Designing a minibinder against a Salinivibrio DUF4123 domain-containing protein

The starting design is an 87-residue minibinder with four helices, set against a DUF4123 domain-containing protein from Salinivibrio.

Target sequence: MSEYRYAVVDRAVVPHILSLADDHEAASWCVFQPPVDDAFAQVAPYLVELPPALEDYLQTRREPWGFIFTTEQPAKVVLNHLRALLSVYKEGNPAPIFCRYYDPRIIWALLDACKVAQQYYVFGPMTAIQTVYPQAREMALTPIKVHRPLTELVLSDKQYQAVLDQCMVNLKQDVQEILQALPTPASDGDPDRGVFADTLVTQLTQWGVTVVTDIKTIASLCVSHNVSDWEALPAAWHAELSHSQLPGSYRVKTLVAKLGGQHEL

Starting binder: KKLSEKNIRAIAKALKKAFVNVQPNIEPILREVYKSLKKYSDKSPEEIVAYVEESLSPYFPFSNDEKFLKVIFKNIKRELFRHRFLD

Predicted complex (target, then binder):
């Protein structure tokens, strides 16, 4: 049986992926269901045929651009499956959650939390999945007829929490990377960046500032205002961000405006 | 100023049109957005935007990529401001 290689590529991470695919005569499809607004298309995952030269390019990137997979099935079958995977459910809740499985840090967190039957659902027509970011990792499943195949992915409370916990680890790592732009003290070693990142994310979350963009905005403000640890947090920031009845994202927007964005209001 | 029921329905309809191709089973999410808009209809536009963004964030929990979330929230903000002045 023929085996095909594809990538799922996040266009938000690789903005020129469509022209790269064209240069290598590789077909590509938006995973979001057409017609897709241009703003969403620019941040959408794309299914891309993977000729060797394009694979070499993607293998060298040190970014969470997506994953590579193999399949014995036609692209249309895989594309339908990839579209279905955008919706995942939490047990007891009829509303779907949007699953960014094409983030290489999410797909492994998801597969690690899943039971075997759920892993077969996630793989669907895929036979092997590999990622390069942050480190090379791969998994393969033998394509067999599953006894009672799942028609959707429903996470238990424990499975859902396990994926969220990994997302929190990933967020703290991202915040730590932002905070690396703070000036380094004269002494060697600066353990405060990891500790500061952990404290910042934890405290903001407890204060109800839970949206990723808001948390990363605060981390960037720490860099631009030389706030090097939690104890250095200005009293005005504390007053604006701490617990209140106002939404966390409103409090962050208000702080940004007060810090010199007023002419942009 | 208050968001009217007419404006709330228009915002929900516009959000459905914008997101259905990204998340086809959007109706339960839109019900939560509708409840949030109704609950906070008397708040300032900036407060309403923030409340709606928070009401939607549990449905996008597995994301550390701010670019995608930014498109979601920018679209919501645009629809809220566009339909706030409809009467």
């Amino acid at each position: 049986m023929s085996e095909y290689r594809y990538a799922v590529v996040d266009r938000a991470v690789v903005p020129h992926i469509l022209s790269l695919a064209d240069d290598h005569e590789a077909a590509s499809w938006c995973v979001f269901q057409p017609p897709v607004d241009d703003a969403f298309a620019q941040v959408a995952p794309y299914l891309v045929e993977l000729p060797p030269a394009l694979e070499d390019y993607l293998q060298t990137r040190r970014e969470p651009w997506g994953f590579i997979f193999t399949t014995e099935q036609p692209a249309k079958v895989v594309l339908n499956h990839l579209r279905a995977l955008l919706s995942v459910y939490k047990e007891g809740n009829p509303a779907p959650i949007f699953c960014r499985y094409y983030d290489p840090r999410i797909i492994w967190a998801l597969l690690d939390a899943c039971k075997v039957a759920q892993q077969y659902y996630v793989f669907g027509p895929m036979t092997a999945i590999q990622t390069v970011y942050p480190q090379a990792r791969e998994m393969a499943l033998t394509p067999i007829k599953v006894h009672r195949p799942l028609t959707e992915l429903v996470l238990s409370d424990k499975q859902y929490q396990a994926v969220l916990d990994q997302c929190m680890v990933n967020l703290k790592q991202d915040v730590q990377e932002i905070l690396q732009a703070l000036p380094t003290p004269a002494s060697d070693g600066d353990p405060d960046r990891g500790v500061f990142a952990d404290t910042l994310v934890t405290q903001l979350t407890q204060w109800g500032v839970t949206v990723v963009t808001d948390i990363k905005t605060i981390a960037s403000l720490c860099v631009s205002h030389n706030v090097s640890d939690w104890e250095a947090l200005p009293a005005a920031w504390h007053a604006e961000l701490s617990h209140s009845q106002l939404p966390g994202s409103y409090r962050v927007k208000t702080l940004v405006a007060k810090l010199g964005g007023q002419h942009e209001l | 100023k208050k968001l009217s029921e007419k404006n709330i329905r228009a915002i929900a309809k516009a959000l459905k049109k914008a997101f259905v191709n990204v998340q086809p089973n959007i109706e339960p999410i839109l019900r939560e957005v509708y409840k949030s808009l109704k609950k906070y209809s008397d708040k300032s536009p900036e407060e309403i935007v923030a409340y709606v963004e928070e009401s939607l964030s549990p449905y996008f929990p597995f994301s550390n990529d701010e670019k995608f979330l930014k498109v979601i929230f920018k679209n919501i903000k645009r629809e809220l401001f566009r339909h706030r002045f409809l009467d």

Binder helices 1 and 4 cover a nonpolar patch formed by target Phe32, Phe40, Val43 and Phe98. Helix 3 rests against target Pro247 and Tyr250, and the following loop places binder Phe62 near target Tyr160 and Val163. All structures and binding outcomes here are computed, not measured. Each round changes the parent sequence, meaning the best design so far.

Round 1. Problem: Is Gln23Ile + Pro28Lys + Ser57Gln predicted to outperform the starting design? Solution: Yes, it is. Loop residue 23 trades a hydrogen bond to target Ser87 for nonpolar contact with target Phe98, while the backbone of binder Pro24 takes over bonding to that serine. Lys28 in helix 2 adds a hydrogen bond to the backbone of target Pro94, and binder residue 57 stays peripheral. No change can be credited alone, and all three enter the parent sequence.

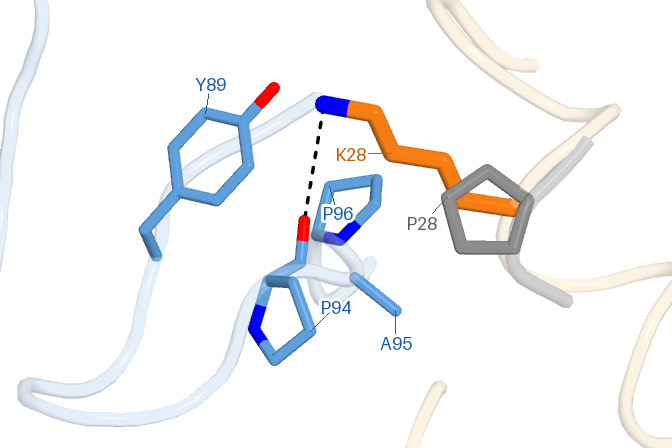
Pro28Lys is shown with the old side chain gray, the new one orange, and target Tyr89, Pro94, Ala95 and Pro96 blue. These views use one predicted model apiece and draw its polar contacts as dashes; a bond that most other predictions lack is treated as absent in the text.

Round 2. Problem: Does Lys28Pro + Phe68Tyr enhance predicted binding? Solution: No, it reduces it sharply. Restoring proline removes the bond to target Pro94. In helix 4, Tyr68 loses target Phe32 and Phe40 and meets target Arg100. Its hydroxyl may suit the nonpolar patch poorly, though either change could contribute.

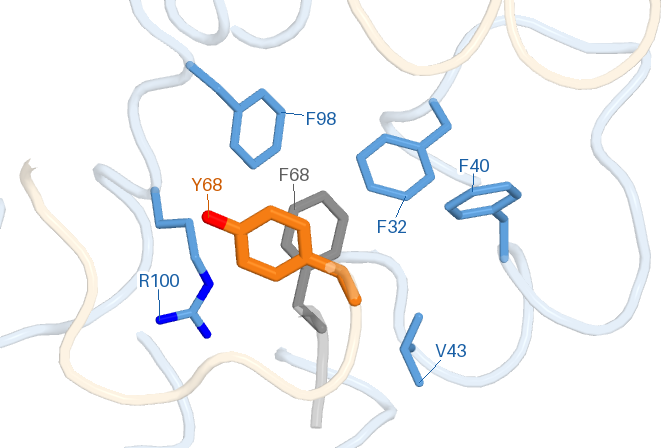
Phe68Tyr is shown with target Phe32, Phe40, Val43, Phe98 and Arg100.

Round 3. Problem: True or false: Asn25Gly + Lys28Phe + Ile72Val is predicted to bind less tightly than the parent sequence. Solution: False; the two are roughly equal. Hydrogen bonds to target Tyr89, Pro94 and Ser87 disappear, but binder Phe28 lies along target residues 94 to 96, perhaps compensating. Binder Val72 still reaches target Phe40. The changes are not kept.

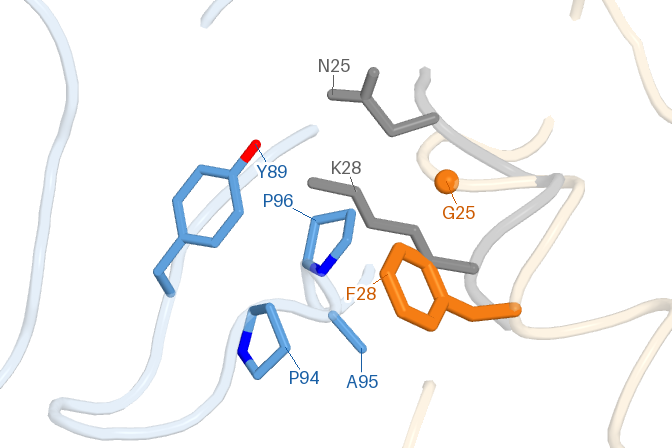
Lys28Phe and Asn25Gly appear beside target Tyr89, Pro94, Ala95 and Pro96.

Round 4. Problem: Is Phe62Leu + Phe68Tyr expected to outperform the parent sequence? Solution: No, it underperforms. The smaller Leu62 loses target Ile97, Ile106 and Leu155, suggesting that it underfills this hydrophobic pocket. Binder Tyr68 keeps all the phenylalanine's partners this time, although burying its hydroxyl may still carry a cost.

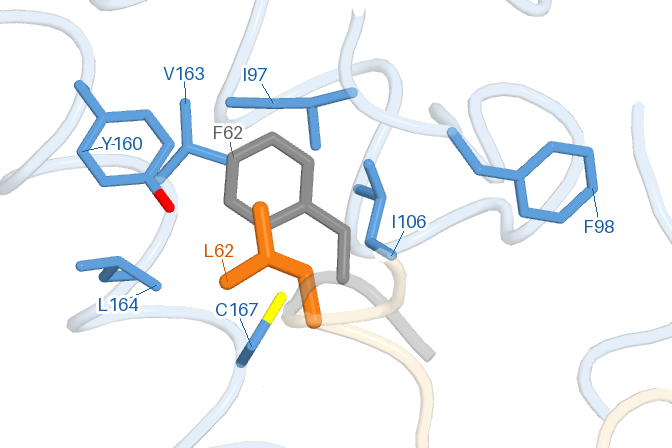
Phe62Leu is shown with target residues including Ile97, Ile106, Tyr160 and Val163.

Round 5. Problem: Does Tyr51Phe + Phe60Leu enhance modelled binding? Solution: No, it is essentially unaltered. In helix 3, Phe51 still meets target Pro247 and Leu60 still meets target Phe98. Neither the hydroxyl at 51 nor the ring at 60 seems essential. The parent sequence stands.

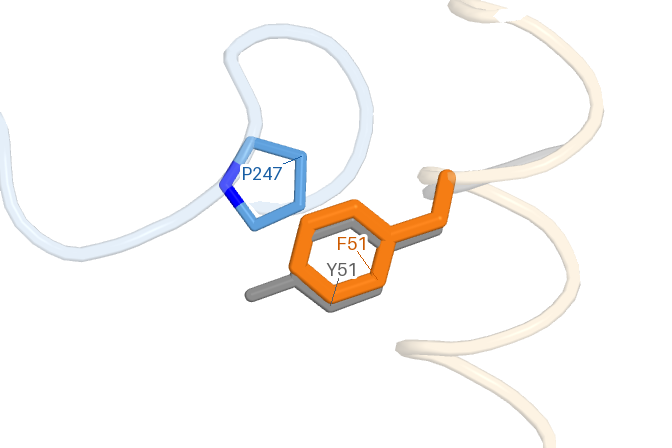
Tyr51Phe appears beside target Pro247.

Round 6. Problem: True or false: Ile29Phe + Asn75Ala is predicted to bind less tightly than the parent sequence. Solution: True. Ile29 in helix 2 rests on target Pro96, whereas phenylalanine finds no lasting contact, perhaps because its ring fits poorly. Binder Asn75 only grazes target Phe40, so alanine gives up little visible contact there.

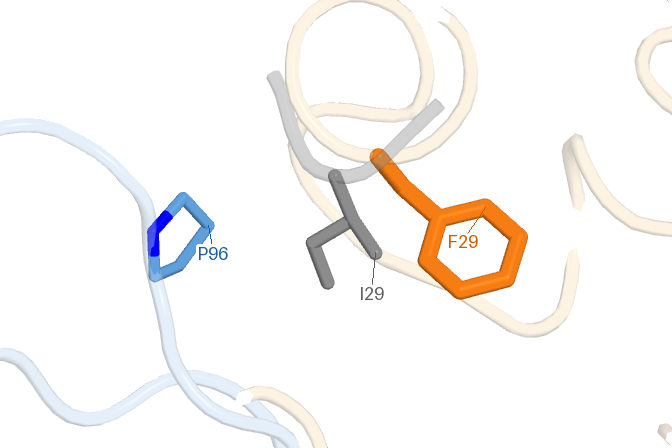
Ile29Phe appears beside target Pro96.

Round 7. Problem: Is Glu46Asp + Asp65Ser expected to outperform the parent sequence? Solution: No, performance is on par. Binder Asp46 keeps its contact with target Tyr250. In the loop, Ser65 gives up a salt bridge to target Arg100 but also removes a negative charge near target Asp10, and these effects may cancel. Neither change is kept.

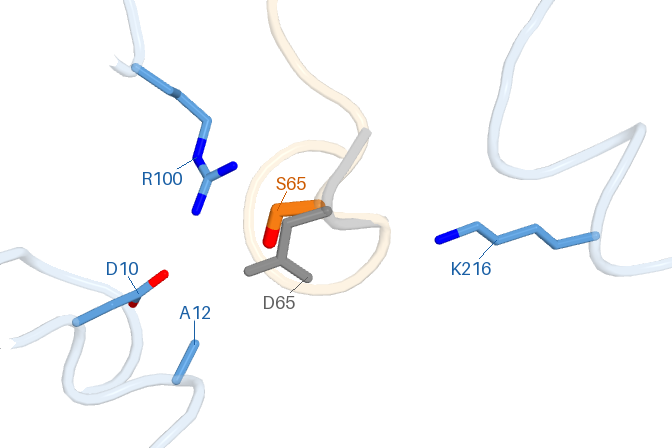
Asp65Ser is shown with target Asp10, Ala12, Arg100 and Lys216.

Round 8. Problem: Does Asn25Tyr + Phe62Met enhance predicted binding? Solution: No, it reduces it. Binder Tyr25 exchanges the hydrogen bond to target Tyr89 for bonds to the backbone of target Ile97 and Phe98, while neighbouring binder Ile23 and Pro24 lose contacts. Binder Met62 gains target Cys99 and Arg100 but leaves target Ile97, Leu155, Tyr160 and Leu164. A disturbed loop or a poorer pocket fit could be responsible.

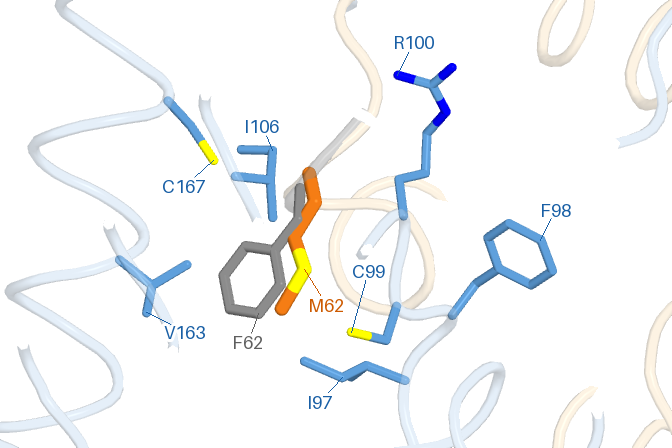
Phe62Met is shown with target residues including Ile97, Cys99, Arg100 and Ile106.

Round 9. Problem: True or false: Glu47Trp + Tyr59Leu is modelled to bind less tightly than the parent sequence. Solution: True. In helix 3, Trp47 adds contact with target Pro247, but Leu59 loses both the contact with target Ala95 and the backbone hydrogen bond to target Phe98. The losses at 59 plausibly outweigh the gain.

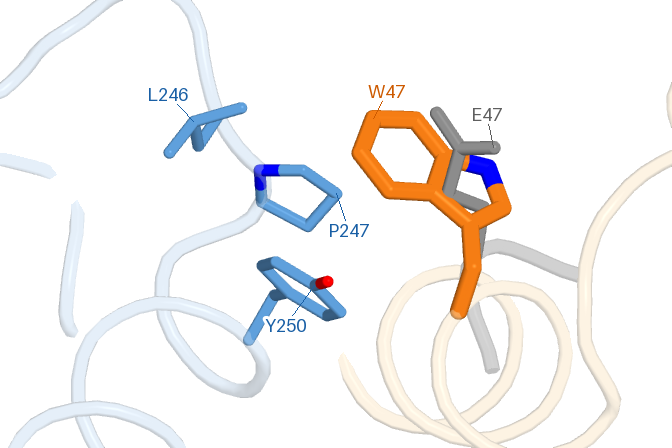
Glu47Trp appears beside target Leu246, Pro247 and Tyr250.

Round 10. Problem: Is Glu53Arg + Val71Ala predicted to outperform the parent sequence? Solution: No, it underperforms. Reversing the charge at 53 in helix 3 moves its salt bridge from target Lys253 to target Asp214 and adds a hydrogen bond to target Thr213. In helix 4, Ala71 loses target Ala39 and Val43, and binder Phe68 loses target Phe40. Thinner coverage of the nonpolar patch is a plausible cause.

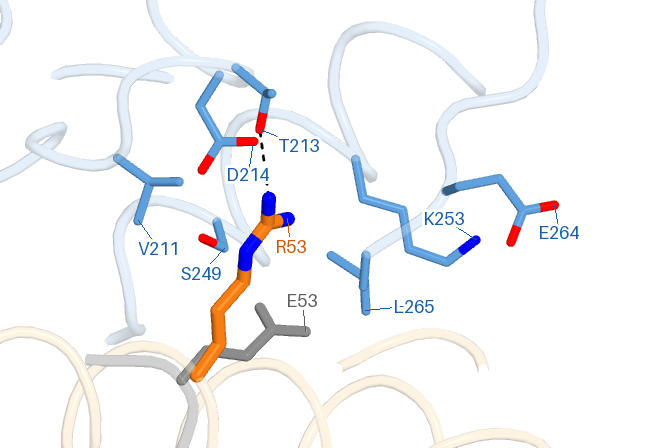
Glu53Arg is shown with target residues including Val211, Thr213, Asp214 and Lys253.

Round 11. Problem: Does Ile29Gln + Glu46Pro enhance computed binding? Solution: No, it reduces it. Binder Gln29 replaces nonpolar contact with a hydrogen bond to the backbone of target Pro96, which may not repay the cost of shedding water. Binder Pro46 still touches target Tyr250, though proline could strain helix 3.

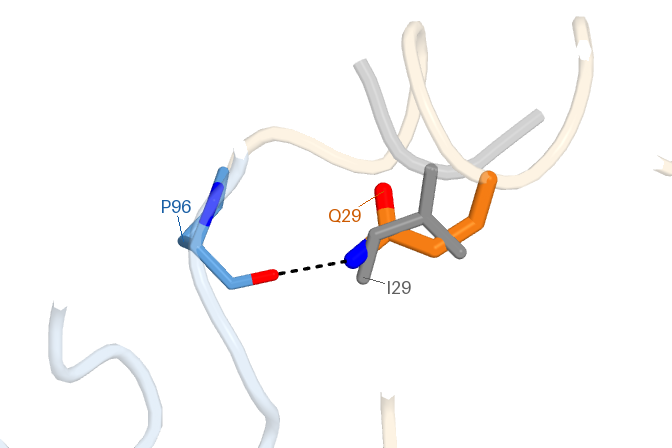
Ile29Gln appears beside target Pro96.

Round 12. Problem: True or false: Tyr51Phe + Phe68Tyr is predicted to bind less tightly than the parent sequence. Solution: True. Binder Phe51 keeps target Pro247, while binder Tyr68 again leaves target Phe32 and Phe40. Since Tyr51Phe is tolerated in round 5, the added hydroxyl at 68 is the likelier cause.

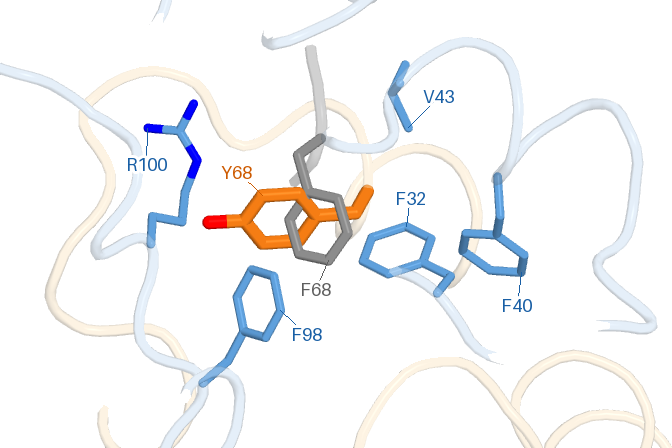
Phe68Tyr appears among target Phe32, Phe40, Val43, Phe98 and Arg100.

Round 13. Problem: Is Tyr59Leu + Glu66Asp + Phe73Lys expected to outperform the parent sequence? Solution: No, it underperforms. Binder Leu59 retains its backbone bond this time but again loses target Ala95. In helix 4, the shorter Asp66 loses target Thr213 and Lys216, and Lys73 exchanges target Val211 for target Leu265. Any of these losses could matter.

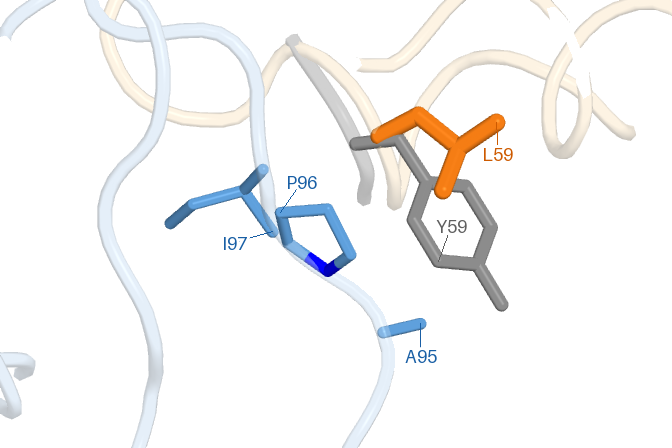
Tyr59Leu is shown with target Ala95, Pro96 and Ile97.

Round 14. Problem: Does Glu53Lys + Pro61Ala enhance predicted binding? Solution: Yes, it does. Binder Lys53 trades the salt bridge with target Lys253 for one with target Asp214, and lies against target Val211 and Ser249. Loop residue Ala61 only brushes target Ile97 and Tyr160, where proline sits closely, so its contacts explain no gain. The new bridge may help, but arginine also forms it in round 10, and neither change is tested alone. Both enter the parent sequence.

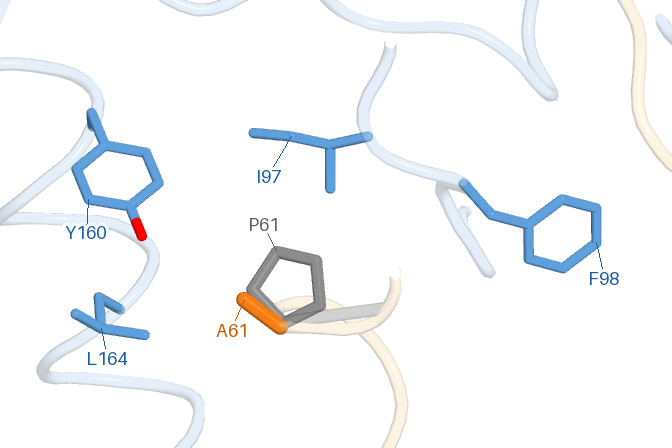
Pro61Ala is shown with target Ile97, Phe98, Tyr160 and Leu164.

Round 15. Problem: True or false: Tyr51Trp + Phe68Ala is modelled to bind less tightly than the parent sequence. Solution: True. Binder Trp51 adds target Leu246, but Ala68 gives up the ring's close contact with target Phe32, Phe40, Val43 and Phe98. Binder Lys53 also loses its salt bridge. Uncovering the nonpolar patch probably costs more than tryptophan returns.

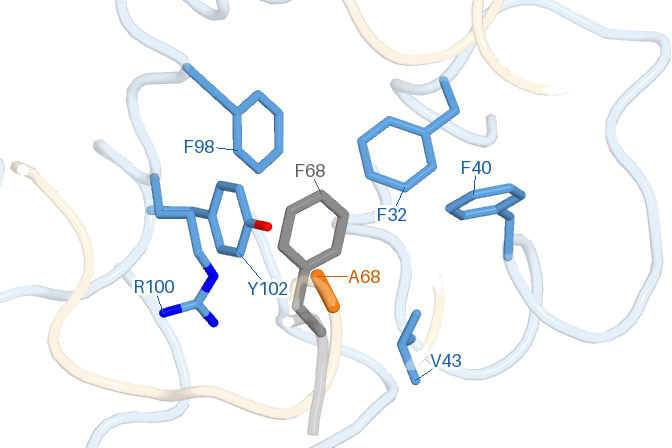
Phe68Ala is shown with target Phe32, Phe40, Val43, Phe98, Arg100 and Tyr102.

The best design overall carries Gln23Ile + Pro28Lys + Glu53Lys + Ser57Gln + Pro61Ala. It is predicted to bind better than the start, with a confidently modelled interface.

Final binder: KKLSEKNIRAIAKALKKAFVNVIPNIEKILREVYKSLKKYSDKSPEEIVAYVKESLQPYFAFSNDEKFLKVIFKNIKRELFRHRFLD

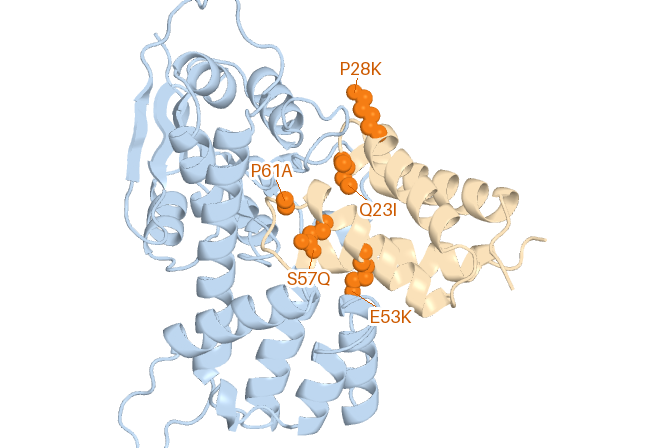
The final complex shows the target in pale blue and the binder in pale orange, with side chains that differ from the start as orange spheres.

The predictions favor a binder that covers this target's nonpolar surfaces, although the grouped changes make each assignment an inference. Binder Phe68 and Val71 suit the patch around target Phe40, and binder Phe62 suits the pocket beside target Tyr160. Binder Ile23, Ile29 and Tyr59 supply hydrophobic contact along target residues 95 to 98. Lysines at binder positions 28 and 53 accompany the gains, the latter pairing with target Asp214, while positions 51, 60 and 72 appear to tolerate modest nonpolar substitutions.

The predictions argue against a hydroxyl or a small side chain at binder position 68, against replacing the rings at 59 and 62, against shrinking 71, and against aromatic or polar residues at 29. Extra hydrogen bonds or bulk elsewhere do not appear to make up for those losses.